Q: The target is a DUF982 domain-containing protein from Mesorhizobium. Its mostly helical site mixes greasy side chains with acidic and basic ones, so how does a nanobody cover the former without stranding the charges away from water?

The target sequence is: MSRSAKRKPVTLDEIEAGLDLIARLMEKFPREAELLTPHWRALVFQRDKRIEAATILAAAKERLTRSPDRTARQSS

The starting nanobody is: DVQLVESGGGLVQPGGSLRLSCAASGFISGILAMGWFRQAPGKEREFIGAIIEILGGIFYAVSVKGRFTISRDNSKNTLYLQMNSLRPEDTAVYYCAAERNLSSNRGDYREYWGQGTLVTVSS

A: That can be explored stepwise, comparing each variant with the working design, the best so far. Every structure and binding outcome here comes from computation, not experiment. Numbering runs sequentially along each chain, not by an antibody scheme.

Q: The first step is L32N+I54M+R106F+Y109W. Binder L32 grazes the target, I54 rests on target V10, E14, I15 and L43, R106 pairs with target D20, and Y109 leans on target R24. Is this likely to make the binder stickier?

A: No, it is predicted to be less sticky. No reliable pose emerges, so contacts cannot explain the loss.

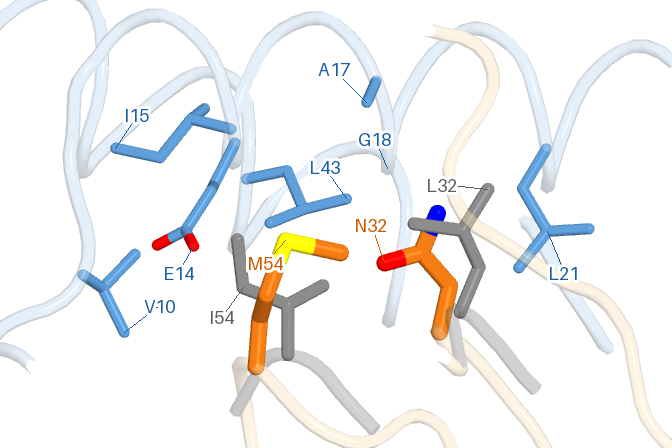
I54M and L32N near target V10, I15, L21 and L43, with old side chains gray, new ones orange and target residues blue. Each close-up shows one of several predicted models, with close polar atoms joined by dashes; the text counts only contacts that most of the models share.

Q: Binder F59 lies against target L25, L36 and H39, and Y109 against target R24. Good or bad for binding: F59Y+Y109M?

A: Bad, by prediction. The binder's placement is too uncertain to blame either mutation.

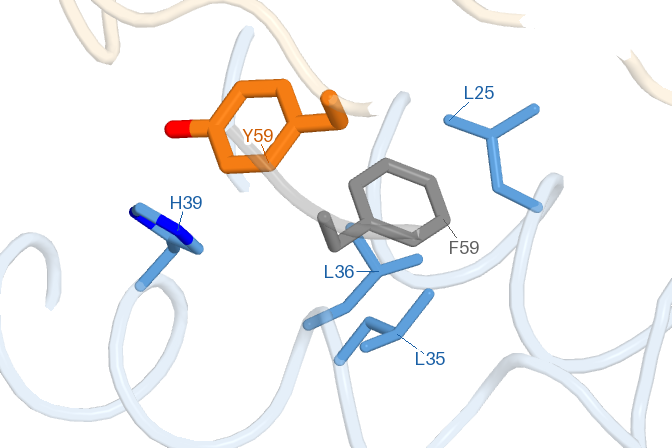
F59Y beside target L25, L35, L36 and H39.

Q: In CDR3, binder E99 forms a salt bridge with target R24, while N101 brushes target A17. How would E99Q+N101R fare?

A: Likely better, and it becomes the working design. Q99 hydrogen-bonds to target R24 and touches L21, while R101 bridges to target D13 and touches A17. The new charge pair plausibly helps, though neither mutation is isolated.

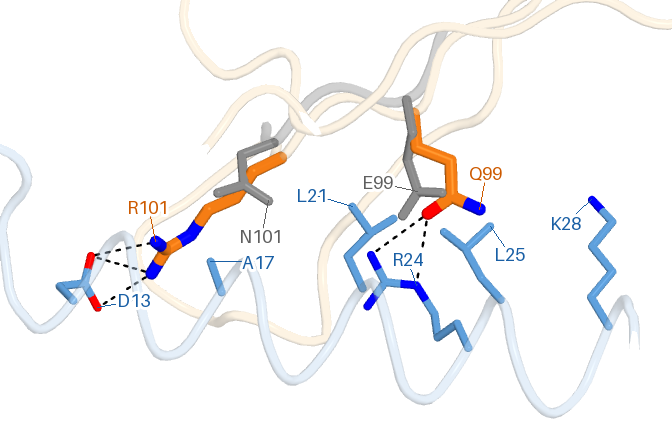
E99Q and N101R with target D13, A17, L21 and R24.

Q: Does binding survive Q99I intact, given that this glutamine contacts target L21 and R24?

A: No, predicted binding weakens. I99 still meets target L21, but its hydrocarbon side chain cannot hydrogen-bond to R24, which suggests that this arginine needs a polar partner.

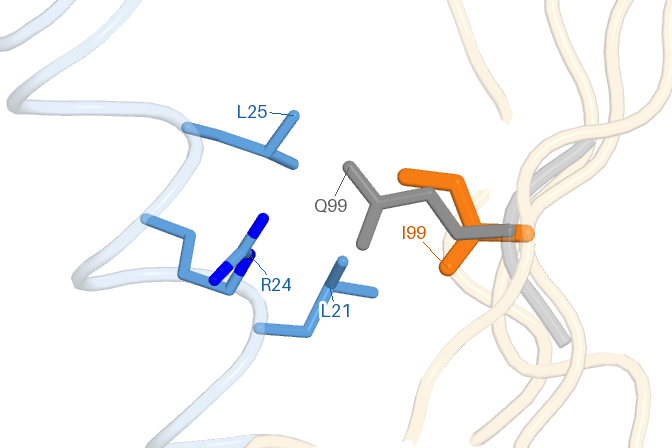
Q99I beside target L21, R24 and L25.

Q: Next is G57A+I58P+Q99E+Y109R. Binder G57 skims target H39, to which I58 makes a backbone hydrogen bond. Q99 contacts target L21 and, like Y109, target R24. Is this worth pursuing?

A: Yes, it is predicted to bind better, and all four mutations carry forward. P58 keeps the hydrogen bond, E99 restores the bridge to target R24, and binder R106 gains one to target D13. R109 lies against target R24 despite their like charges. Alanine and proline may stiffen CDR2, but the credit cannot be divided.

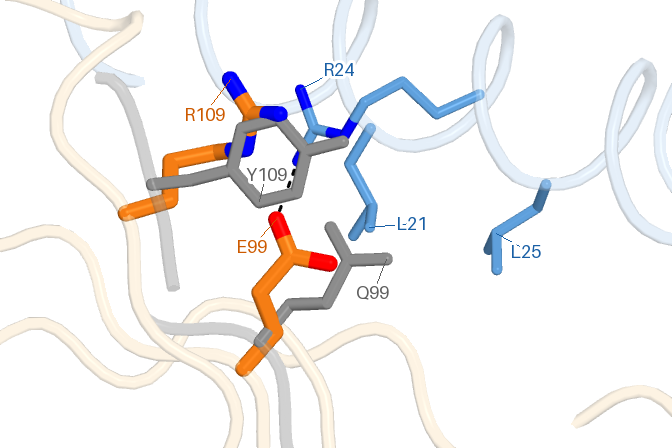
Q99E and Y109R near target L21, R24 and L25.

Q: Binder S103 has no lasting contact with the target. Is S103G predicted to be an improvement?

A: No, roughly equal, so serine stays. Glycine makes no stable contact either, which probably explains the indifference.

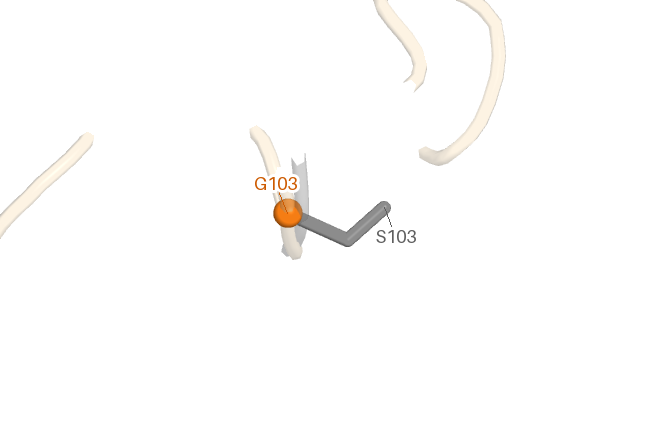
S103G, with no target residue near enough to draw.

Q: In CDR1, binder A33 touches target L21. Is A33L likely to make the binder stickier?

A: Yes, it is predicted to be stickier, and it joins the working design. L33 reaches both L21 and L25 on the target. Burying more hydrophobic surface apparently outweighs a lost salt bridge between binder E111 and target K28.

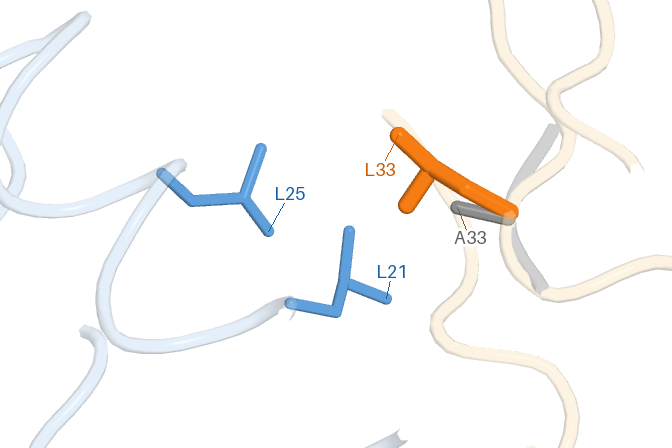
A33L with target L21 and L25.

Q: Binder R109 sits against another positive residue, target R24. Good or bad for binding: R109W?

A: Bad, as modelled. W109 still meets target R24 without the repulsion, and binder E111 regains target K28. However, binder I52, V62 and R106 lose contacts with target L25, E32 and D13, respectively. The bulky ring may shift the wider fit.

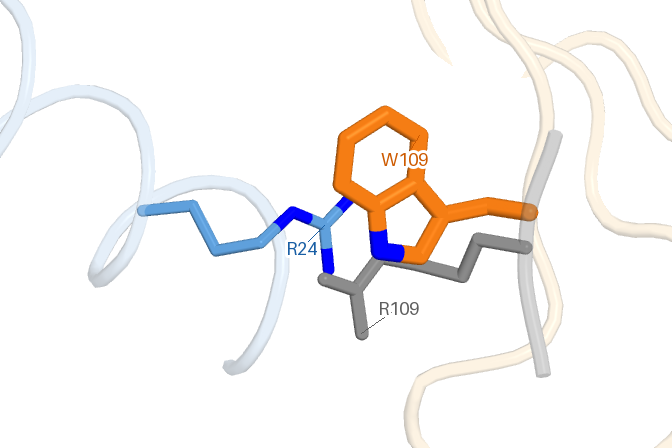
R109W beside target R24.

Q: Binder L33 covers target L21 and L25, R109 meets target R24, and G107 and D108 have no steady partners. Were the binder to carry L33A+G107L+D108N+R109Y, how would it fare?

A: Likely far worse. Y109 keeps target R24, but A33 falls short of target L25 and binder P58 loses its hydrogen bond. Undoing the helpful leucine probably explains part of the drop.

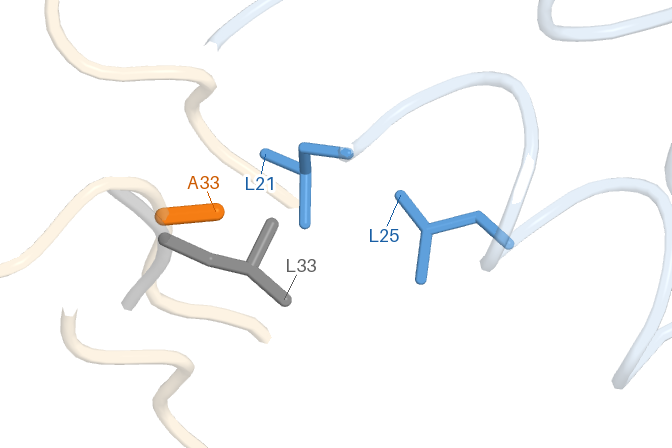
L33A with target L21 and L25.

Q: Binder R106 bridges to target D13 and D20 and rests on E16 and A17. Does binding survive R106H intact?

A: Yes, predicted binding is about the same, and arginine stays. H106 hydrogen-bonds to both target aspartates and keeps the packing, which may compensate for the salt bridges.

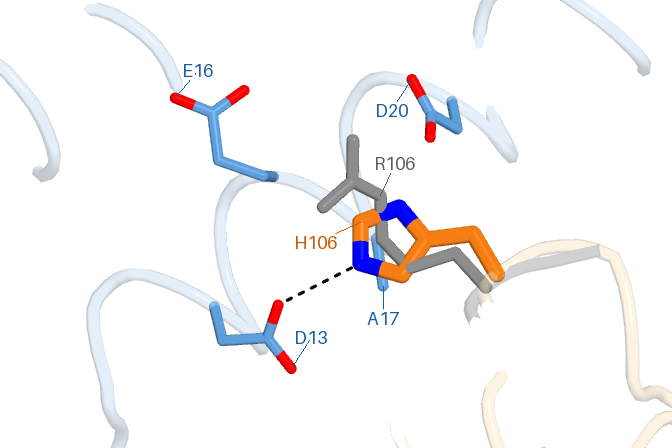
R106H among target D13, E16, A17 and D20.

Q: Is R106L, replacing that same doubly bridged arginine, worth pursuing?

A: Not for binding, which is predicted to be about unchanged, so it is not adopted. L106 simply rests against target A17 and D20. The salt bridges seem to add little net benefit, perhaps because water competes for those charges.

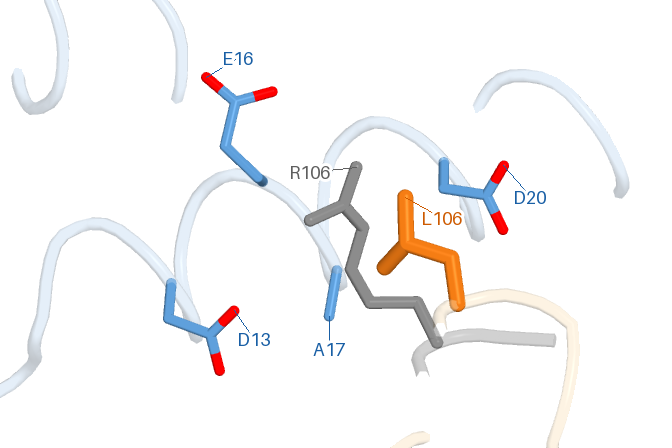
R106L among target D13, E16, A17 and D20.

Q: Binder L32 grazes the target, L33 covers target L21 and L25, I54 meets target V10, E14, I15 and L43, and F59 meets target L25 and L36. Is L32F+L33F+I54P+F59Q predicted to be an improvement?

A: No, a large step backward, with no trustworthy pose. Crowding, a distorted CDR2 or lost hydrophobic contact could each contribute, but that is conjecture.

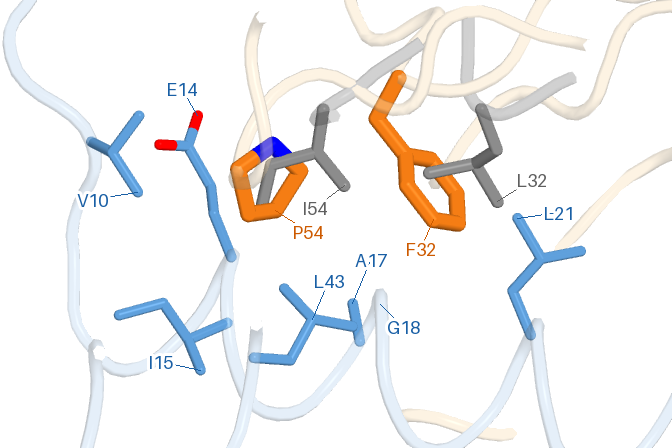
I54P and L32F near target V10, I15, L21 and L43.

Q: Now L33A+P58T+D108N+R109Y. Binder L33 touches target L21 and L25, P58 hydrogen-bonds to target H39, D108 has no regular partner, and R109 adjoins target R24. Is this likely to be stickier?

A: No, it is expected to be less sticky. Y109 stays on target R24, but A33 loses target L25 and T58 only brushes target H39. Both losses echo the earlier L33A combination and may contribute.

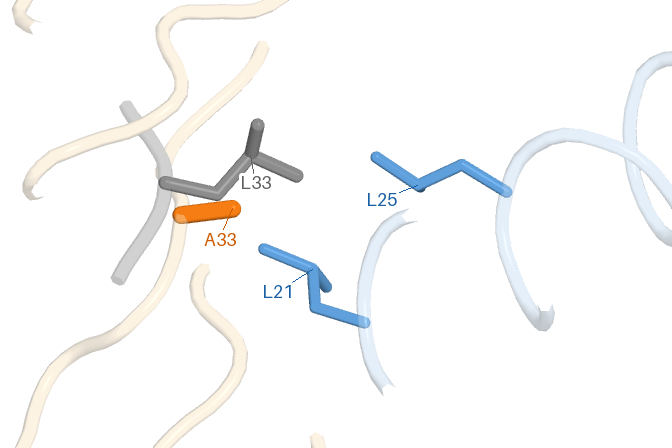
L33A beside target L21 and L25.

Q: Binder L32 skims target A17, L21 and R24, while F59 presses on target L25 and L36. Good or bad: L32K+F59L?

A: Very bad for predicted binding. K32 only grazes target L21, L59 trades both target leucines for H39, and binder I52 loses target I22, L25 and H39. The ring may organize this hydrophobic cluster, though the added charge could also hurt.

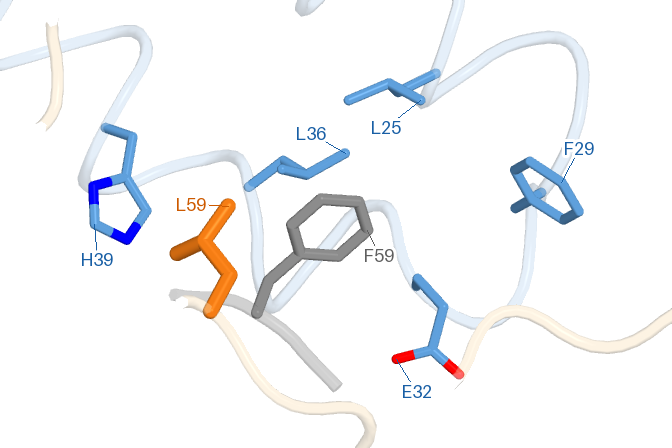
F59L with target L25, F29, L36 and H39.

Q: Binder I52 contacts target I22, L25 and H39, A57 touches target H39, F59 covers target L25 and L36, and R106 pairs with target D13 and D20. How would I52Y+A57H+F59I+R106G fare?

A: Likely far worse. Larger side chains at binder positions 52 and 57 might overcrowd the interface, but there is no dependable pose to show it.

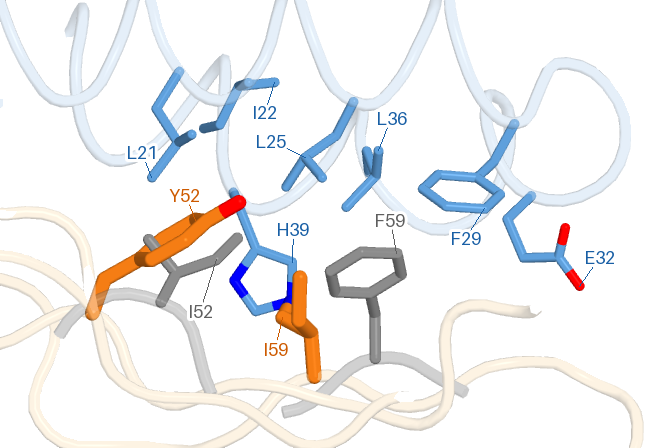
I52Y and F59I near target I22, L25, L36 and H39.

Q: Binder L55 meets target H39 and L43, F59 meets target L25 and L36, and E99 and R101 bridge to target R24 and D13, respectively. Does binding survive L55I+F59W+E99D+R101M intact?

A: No, it is predicted to weaken greatly. I55 and D99 retain those partners, and W59 shifts to target L35, L36 and H39. M101 touches target D13, E14 and A17, but neither it nor binder R106 bridges to D13. Leaving that acid unpaired may be part of the cost.

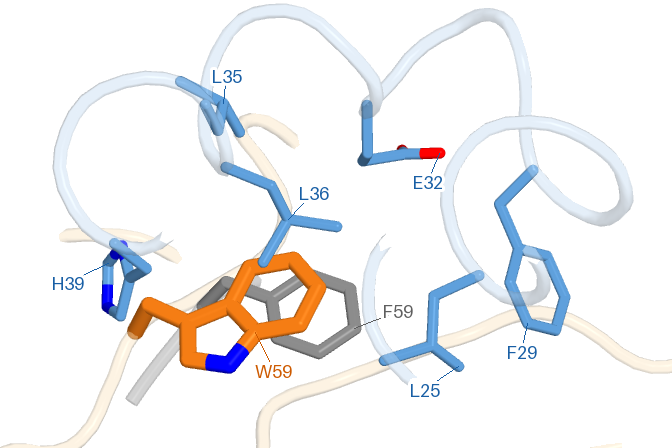
F59W beside target L25, L35, L36 and H39.

Q: With binder F59 on target L25 and L36, R101 on target D13, R106 on both target aspartates and R109 on target R24, is F59W+R101G+R106Q+R109K worth pursuing?

A: No, it is predicted to bind far worse. W59 spreads across target L25, F29, E32, L35 and L36 and hydrogen-bonds to the E32 backbone, but the three mutated CDR3 positions almost entirely let go. Extra contact in one patch apparently cannot repay that loss.

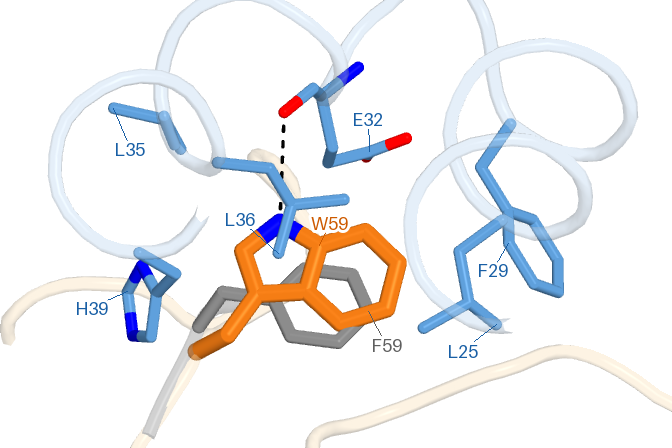
F59W among target L25, F29, E32, L35 and L36.

Q: Binder E99 pairs with target R24, and R106 with target D13 and D20. Is E99D+R106K predicted to be an improvement?

A: No, a step backward, although both charges are conserved. D99 keeps its bridge, K106 hardly reaches target D20, and binder I52 loses target L25. Since position 106 tolerates histidine and leucine, the shorter acid is a reasonable suspect, though it is not tested alone.

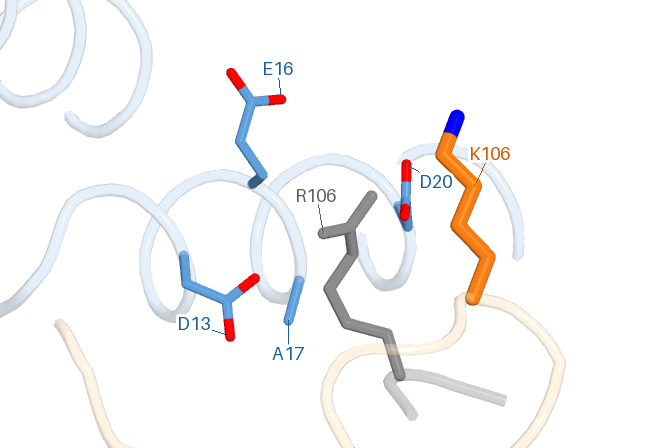
R106K near target D13, E16, A17 and D20.

Q: Binder R101 forms a salt bridge with target D13. Is R101P likely to make the binder stickier?

A: No, it is predicted to be far less sticky. P101 rests on target A17, and target D13 loses its bridges to both binder positions 101 and 106. Proline removes a charge and restricts the backbone, and either effect could be responsible.

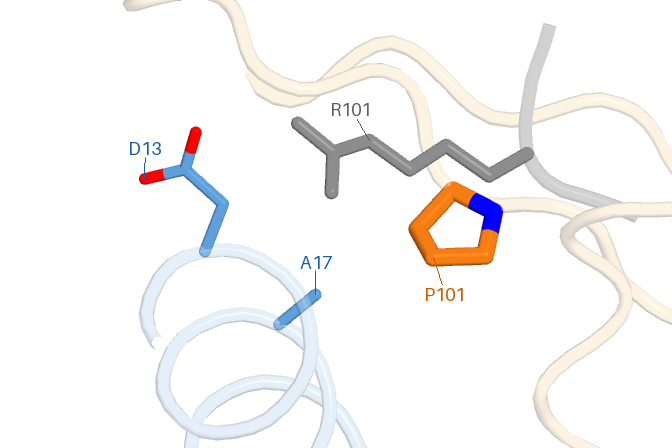
R101P with target D13 and A17.

Q: Which design comes out best overall?

A: The one carrying A33L+G57A+I58P+N101R+Y109R. It is predicted to bind far better than the start, with moderate confidence in the modelled interface.

Its sequence is: DVQLVESGGGLVQPGGSLRLSCAASGFISGILLMGWFRQAPGKEREFIGAIIEILGAPFYAVSVKGRFTISRDNSKNTLYLQMNSLRPEDTAVYYCAAERRLSSNRGDRREYWGQGTLVTVSS

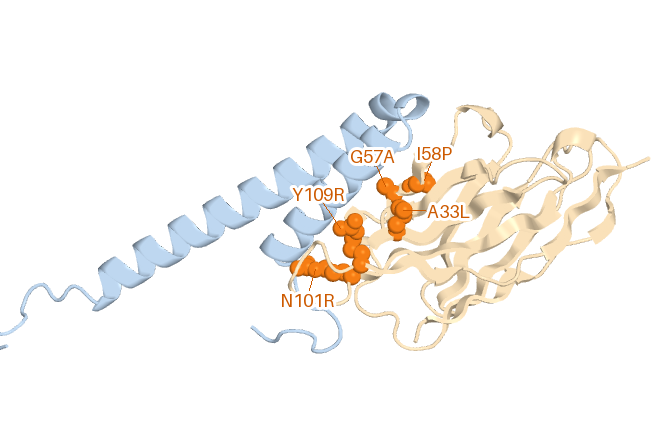
The whole final complex, with the target pale blue, the binder pale orange and side chains that differ from the start as orange spheres.

Q: So what does this target want from a binder?

A: The predictions favor a hydrophobic center flanked by well-placed polar partners. Leucine at binder position 33 covers target L21 and L25, the only gain traced to a single mutation. Binder I52, I54, L55 and F59 cover the neighboring greasy surface, and P58 keeps a backbone hydrogen bond to target H39. In CDR3, they favor R101 facing target D13 and a polar residue, glutamate in the best design, at 99 facing target R24. Binder position 106 is more forgiving, accepting histidine or leucine.

They disfavor isoleucine at binder position 99, proline at 101, tryptophan in place of R109, and a return to alanine at 33. Every variant replacing binder F59 also fares worse, always alongside other mutations, so keeping phenylalanine there is the cautious reading.